The target was a flavodoxin-like domain-containing protein from Levilactobacillus.

Target sequence: MGQAVVLYLSNTGHTQGVAEKIAATTGAKLMAIKPQQAYTAADLNWQDNDSRSYHEMHGGRVRPAIEPVDGAAISQATTVYLGFPLWWATAPRPIDTLLDSVDLSGKTVLPFCTSGSSAIDEAVRQLRVDYPAVNWQDGQRFTSNVTAEEIQDWSSKA

Starting minibinder sequence: MILKFLDYTATYDEEKKEVKVEKKHPSSDEKKAKKIQKILNKLAKKNKSKEEVKDFIIGAMDYED

Predicted complex (target, then binder):
């Protein structure tokens, strides 16, 4: 009997809202990915090339520390929904910290994202390159208006 | 340079250092396009490289969270 989890990163609540709807629709256990050092408004300023987010996404192999996750729940899950906002068309570095810290090999992983107008395709392409042992499904961009039907249609295709 | 997104196309004229953001669909938000265009033009005029303007364009289209 397979179990499911939703793992998500959200700084201002947009991705959290989508993640909550996925958990409610699928019955999955909802788990936040929490950076040990929360991102401030200055850190999230995309107009500032000196911001923390800019440097993390344009630097080398940056791995911001995260708070511990429920490793037992993740180990027991057969399906993982992985949610994040897009930062310069890719996943924020704390997603890489999570992926380095848990074993998702053999699990079905469905990425989802929030963004103003960017598609998830480049983020998923990069994740497949960086974590090839993970069974990445095609991801989906959602807005806060996502419906249970859209979630069910997306998740059933895995 | 031309960059395409779900709802918008962004064009950067490197010689004029001007960014244009145009909606791709009648249903796309014209006010949002104009707001983004105004911000990007202010940033492009600060003597930024083509690569930095590209990053600003992508950031403007991505960042919600």

Every structure and outcome here was predicted by computation, and none was measured in an assay.

## Variant 1: G59Y

We begin in the binder's second helix, where G59 only grazed the target's W46 and W88. With G59Y, predicted affinity fell sharply. The tyrosine packed against both tryptophans and target W87, but binder Y63 lost W46, and binder M61 stopped packing on target S117. The ring probably crowded its neighbours.

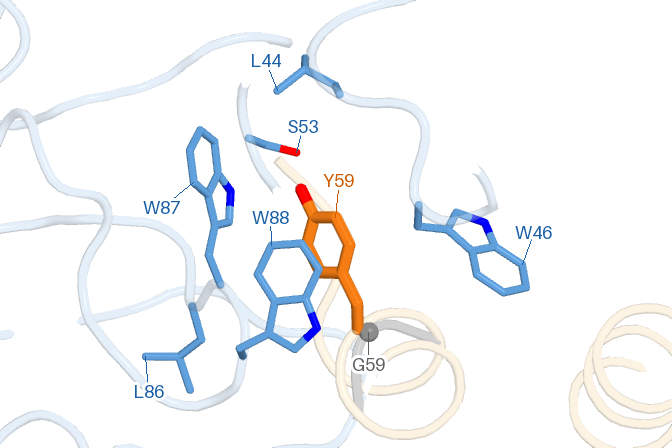
G59Y beside target W46, W87 and W88, with the old side chain gray, the new one orange and target residues blue. These views use one predicted model apiece and draw its polar contacts as dashes; the text counts only contacts that most of the models share.

## Variant 2: K35R and G59A

G59A revisited that glycine, alongside K35R at a first-helix position with no steady target contact. The pair outperformed the start in silico and became the working design. R35 made no lasting contact either, while A59 packed on target W46 and W88. A methyl group plausibly filled a small gap and steadied the helix, though the two edits were not separated.

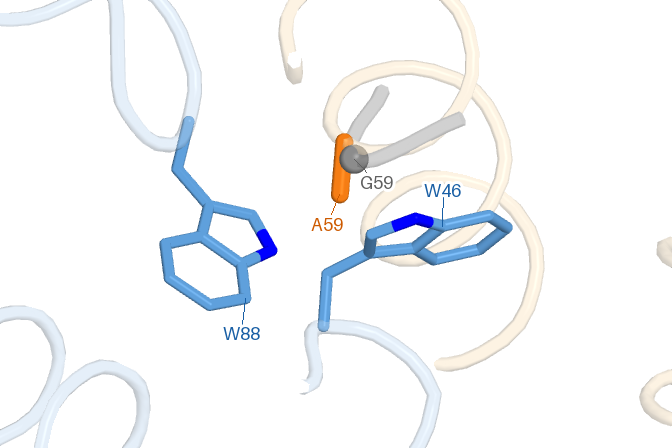
G59A with target W46 and W88.

## Variant 3: L43Y and M61Y

Binder L43, in the first helix, packed on target W46 and Q47. Binder M61, in the second, lay against target S117 and made backbone hydrogen bonds with it and G116. Changing both to tyrosine scored far below the working design. Y61 kept its contacts and added bonds to target S118, but Y43 only brushed target N49, so lost packing at 43 was the likelier cause.

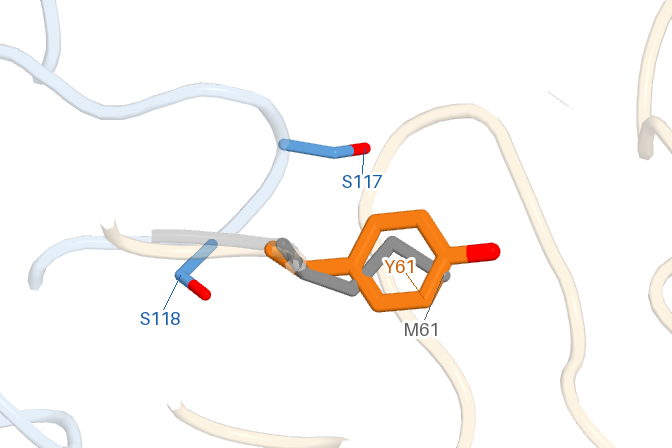
M61Y with target S117 and S118.

## Variant 4: F5L

Next came F5, a binder loop residue resting on target S117. F5L alone brought a steep fall in predicted affinity. Leucine still packed on S117, so the contacts did not explain the drop. Perhaps the aromatic ring supported the binder's own loop.

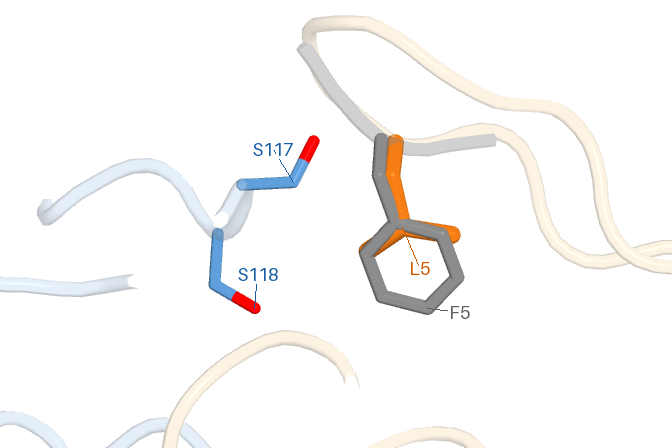
F5L near target S117 and S118.

## Variant 5: F5A and A60I

Here F5A removed that ring from beside target S117, and A60I enlarged a second-helix alanine that sat on target W46. This variant underperformed heavily in silico. The complex could not be modelled with confidence, leaving lost support at 5 and crowding at 60 as guesses.

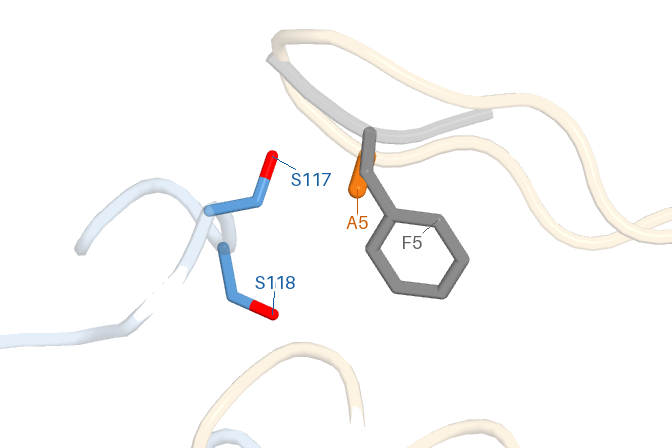
F5A near target S117 and S118.

## Variant 6: P26K and K50A

Neither P26, in a binder loop, nor K50, in the second helix, had steady contact with the target. With P26K and K50A, predicted affinity held about level, and the pair was not kept. The new residues also stayed clear of the target, which likely explains the indifference.

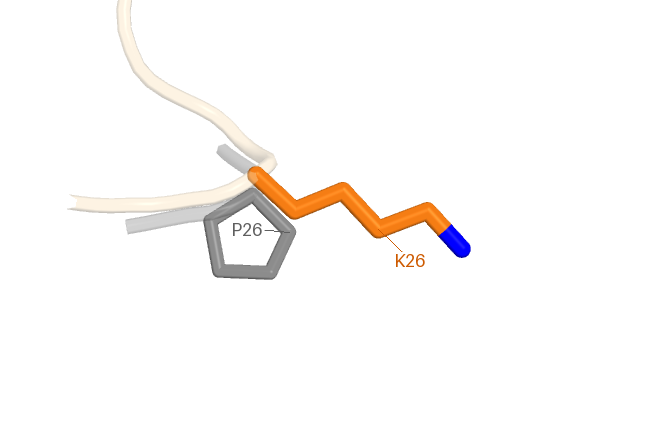
P26K, with no target residue near enough to draw.

## Variant 7: A59L

Back at binder position 59, alanine packed on target W46 and W88. A59L scored far below the working design. Leucine reached target W87 as well, but binder Y8, I58 and M61 lost contacts with target S117, A89 and G116, respectively. As with tyrosine, the extra bulk seemed to unsettle the surrounding interface.

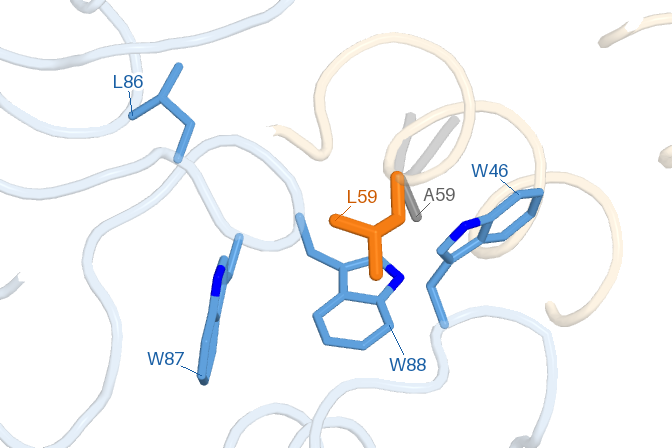
A59L among target W46, L86, W87 and W88.

## Variant 8: I39Y and A60G

Binder I39, in the first helix, lay against target W46 and Q47, and binder A60 also touched W46. Under I39Y and A60G, predicted affinity dropped a long way. Both new residues only skimmed their former partners, although binder L40 picked up W46. Looser nonpolar packing around that tryptophan was a plausible cause.

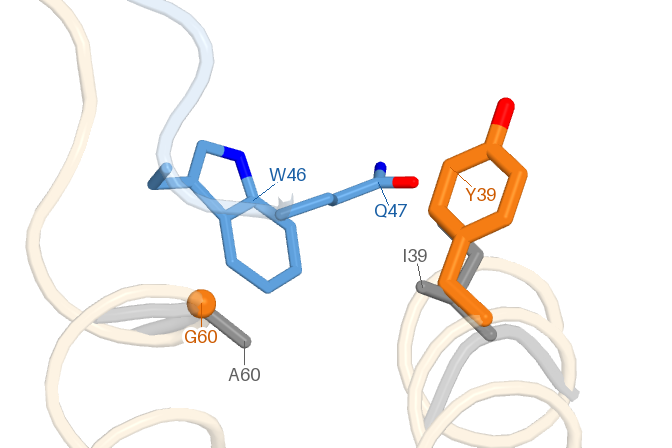
I39Y and A60G with target W46 and Q47.

## Variant 9: L6K and M61W

The binder's loop residue L6 packed on target S117, S118, A119 and R141, and its backbone hydrogen-bonded to S117. L6K came with M61W, at the methionine bonded to target G116 and S117. Together they underperformed by a wide margin in silico.

W61 retained the backbone bonds, but K6 hardly met S117, and binder F5, D7 and Y8 all lost it. A positive charge near target R141 may have pushed the loop away, or the tryptophan may have displaced it.

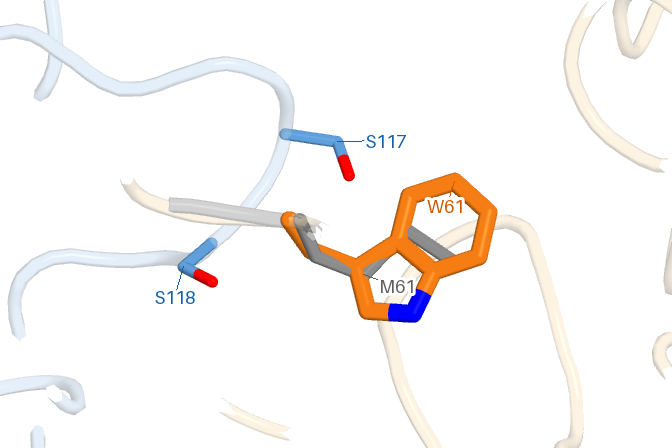
M61W beside target S117 and S118.

## Variant 10: D62N

Binder D62, ending the second helix, packed on target L86 and hydrogen-bonded to S118 and the backbones of W88, A89 and G116. D62N scored about even with the working design and was not adopted. Asparagine kept all those contacts while its neighbours traded a few, suggesting that shape and hydrogen bonding mattered more than charge.

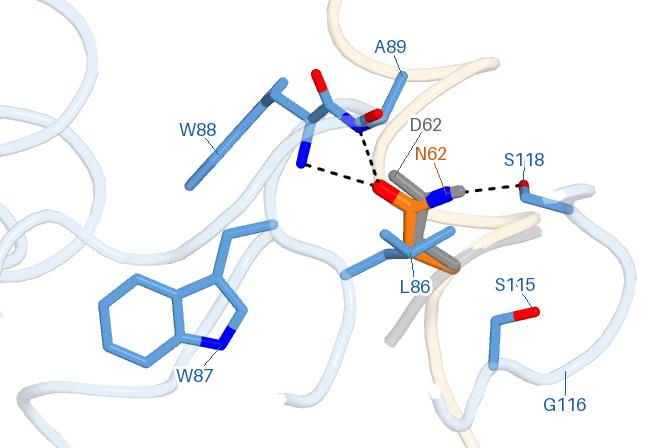
D62N among target L86, W88, A89, G116 and S118.

## Variant 11: I58W and M61E

In the second helix, I58W replaced an isoleucine packed on target W88 and A89, and M61E replaced the methionine against target S117. Predicted affinity fell steeply. No reliable bound arrangement emerged, so we cannot tell whether bulk, charge or both were responsible.

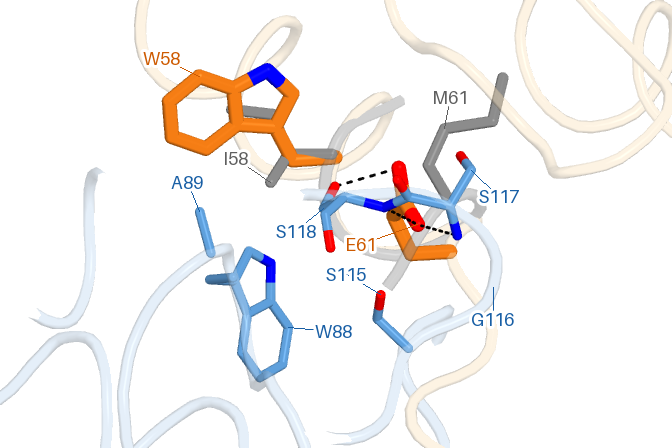
I58W and M61E near target W88, A89, S117 and S118.

## Variant 12: D62V and D65H

Now consider both aspartates near the binder's C-terminus. D62 bonded to target W88, A89, G116 and S118, while D65 bonded to target S10, N11, T12 and T15 and packed on H14 and P85. D62V with D65H scored far lower than the working design. The binder's placement became uncertain, possibly because valine has no side-chain hydrogen bonds and histidine suited the small polar site poorly.

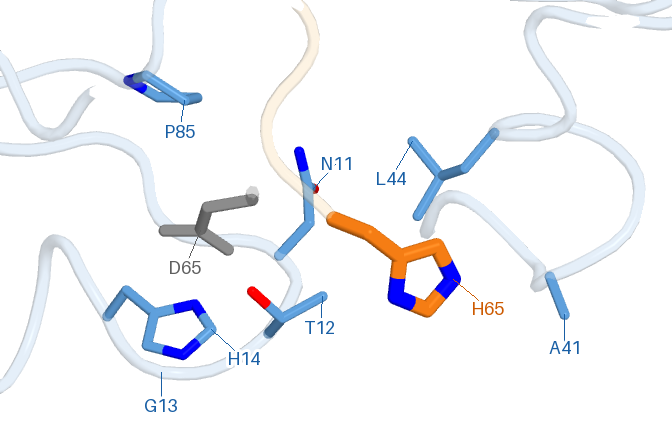
D65H near target N11, T12, H14 and P85.

## Variant 13: A59L and A60L

Binder A59 and A60 both sat on target W46, with A59 also touching W88. Turning both into leucine sent predicted affinity far down. There was no trustworthy model of the complex, but crowding would fit, since A59L alone had already caused a large fall.

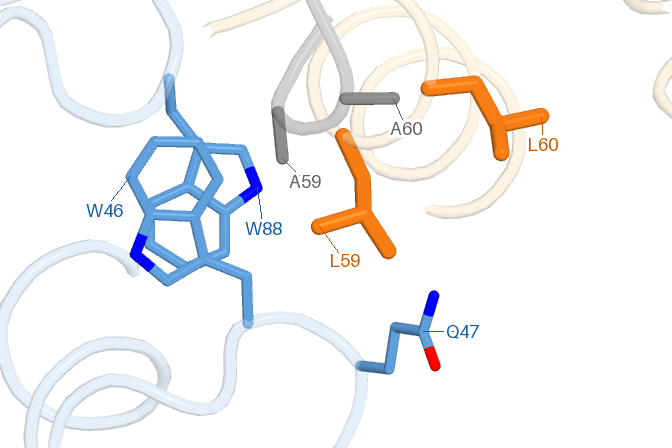
A59L and A60L with target W46, Q47 and W88.

## Variant 14: D7P and Y63L

In the binder's loops, D7 made a backbone hydrogen bond to target S117, while Y63 packed on target L44, W46, W87 and W88 and bonded to S53. The D7P and Y63L pair underperformed greatly in silico.

L63 kept the tryptophans but lost L44 and S53. P7 lost its bond, and binder L6 lost its own bonds to S117. Proline, which restricts the backbone and has no amide hydrogen, may have distorted the loop.

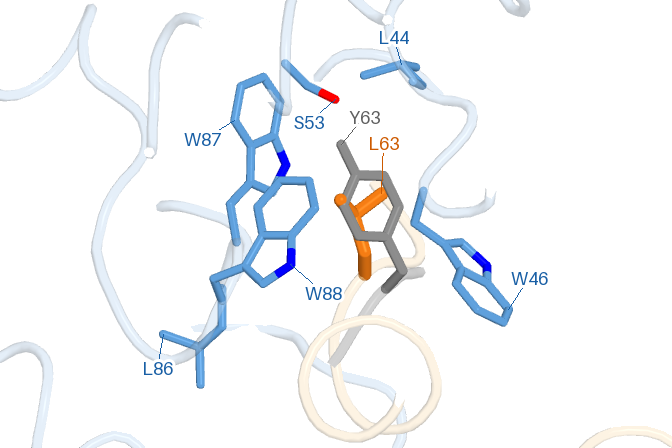
Y63L among target L44, W46, S53, W87 and W88.

## Variant 15: K4E and Y63Q

Y63Q changed the same tyrosine, with its contacts to the target's tryptophans, L44 and S53. K4E reversed a charge in the binder's first strand, where there was no steady target contact. Predicted affinity rose, and both edits entered the working design.

E4 stayed off the target, and Q63, like leucine, kept only the tryptophans. The contacts did not explain the gain, but they suggested that losing L44 and S53 was not the main problem in the previous variant.

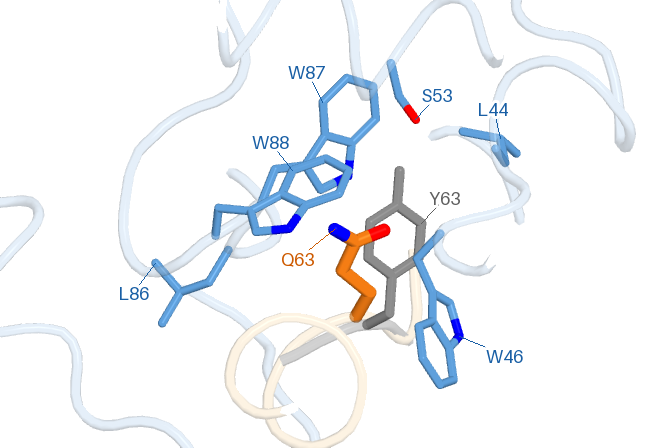
Y63Q among target L44, W46, S53, W87 and W88.

## Variant 16: I58P and A59V

These edits replaced binder I58, on target W88 and A89, and binder A59, on target W46 and W88. The result scored well below the working design, a large drop. No dependable pose was found. Proline disrupts helices and valine is branched close to the backbone, so either could have deformed this stretch.

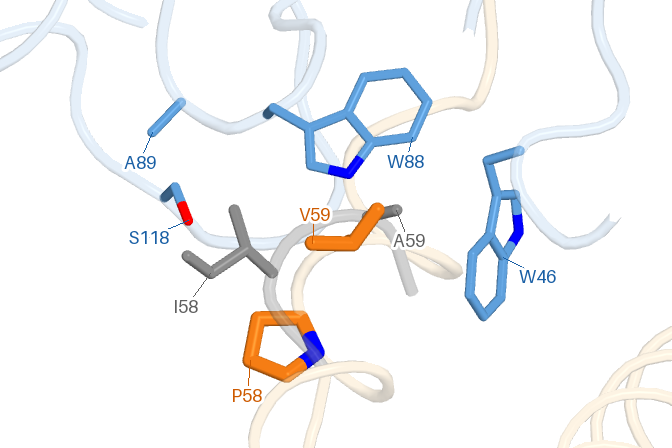
I58P and A59V near target W46, W88 and A89.

## Variant 17: F5H and M61S

Binder F5 still rested on target S117, and binder M61 bonded through its backbone to target G116 and S117. With F5H and M61S, predicted affinity fell markedly. S61 kept those bonds and added S118, but H5 made only glancing contact, and binder Q63 lost the target's tryptophans. Either edit could have shifted the fit, though F5L had already shown position 5 to be sensitive.

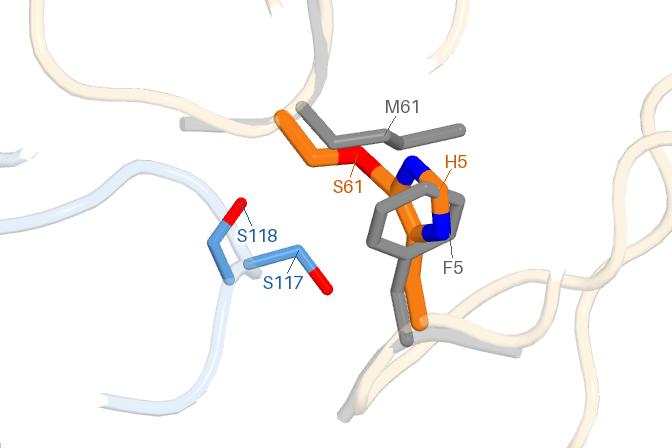
F5H and M61S beside target S117 and S118.

## Variant 18: K20I

K20, in the binder's third strand, had no steady contact with the target. K20I outperformed the working design in silico and was carried forward. Isoleucine made no lasting contact either, yet binder L40 gained target W46 and binder M61 gained packing on target S117, while binder Q63 let go of target W87 and W88. The benefit was presumably indirect, perhaps because isoleucine favors strands.

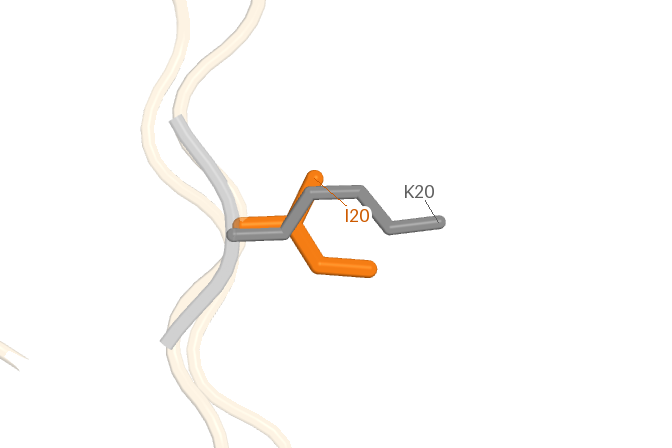
K20I, with no target residue within drawing range.

## Variant 19: E4K and A59G

E4K and A59G restored starting residues, replacing a binder glutamate that lay off the target and an alanine packed on target W46 and W88. Predicted affinity fell, so neither was kept. K4 made no steady contact, and G59 again only grazed the tryptophans. That was consistent with a useful methyl at 59, although the charge at 4 may also have mattered.

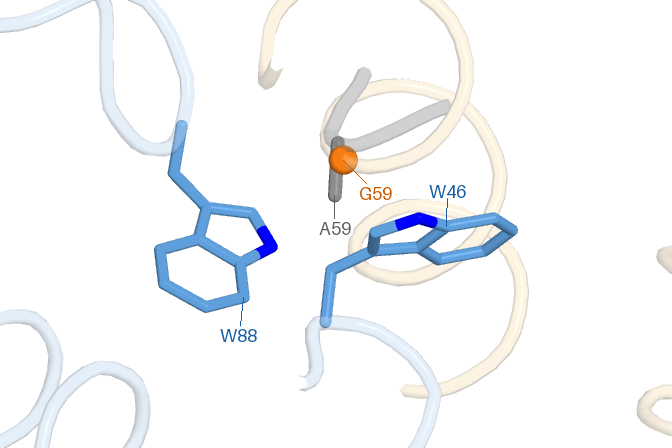
A59G with target W46 and W88.

## What the target wanted

The best design was variant 18, carrying K4E, K20I, K35R, G59A and Y63Q. It scored far above the start, with a confidently modelled interface.

Final sequence: MILEFLDYTATYDEEKKEVIVEKKHPSSDEKKAKRIQKILNKLAKKNKSKEEVKDFIIAAMDQED

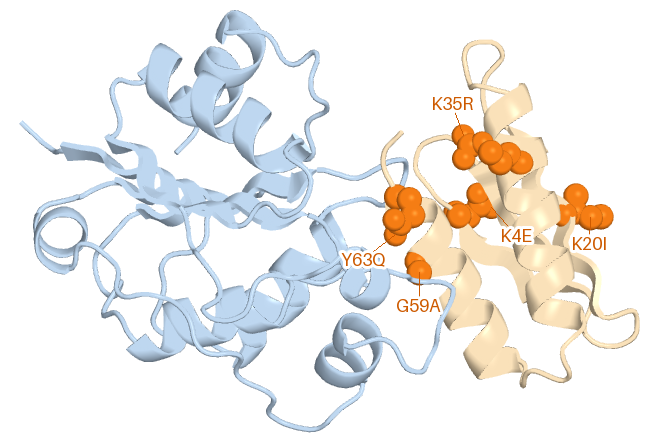
The final complex, with the target pale blue, the binder pale orange and side chains that differ from the start as orange spheres.

The predictions favored close nonpolar packing around target W46 and W88, supplied by binder I39, L40, L43, F56, I58, A59 and A60. Alanine was the preferred residue at 59 and 60, although its advantage over glycine was never isolated.

Along target G116 to S118, they favored backbone hydrogen bonds from binder L6, D7, M61 and D62, with phenylalanine at 5 and leucine at 6. Position 62 suited a short hydrogen-bonding side chain, either aspartate or asparagine, and 63 accepted glutamine. The acidic tail, binder E64 and D65, ended up bonded to target H14.

The clearest things to avoid were bulk at 59 and losing the ring at 5. Paired edits also argued, less firmly, against tyrosine at 39 or 43, proline at 7 or 58, and replacing M61. Extra contacts alone did not raise predicted affinity, and they seemed worthwhile only when the neighbouring residues could stay in place.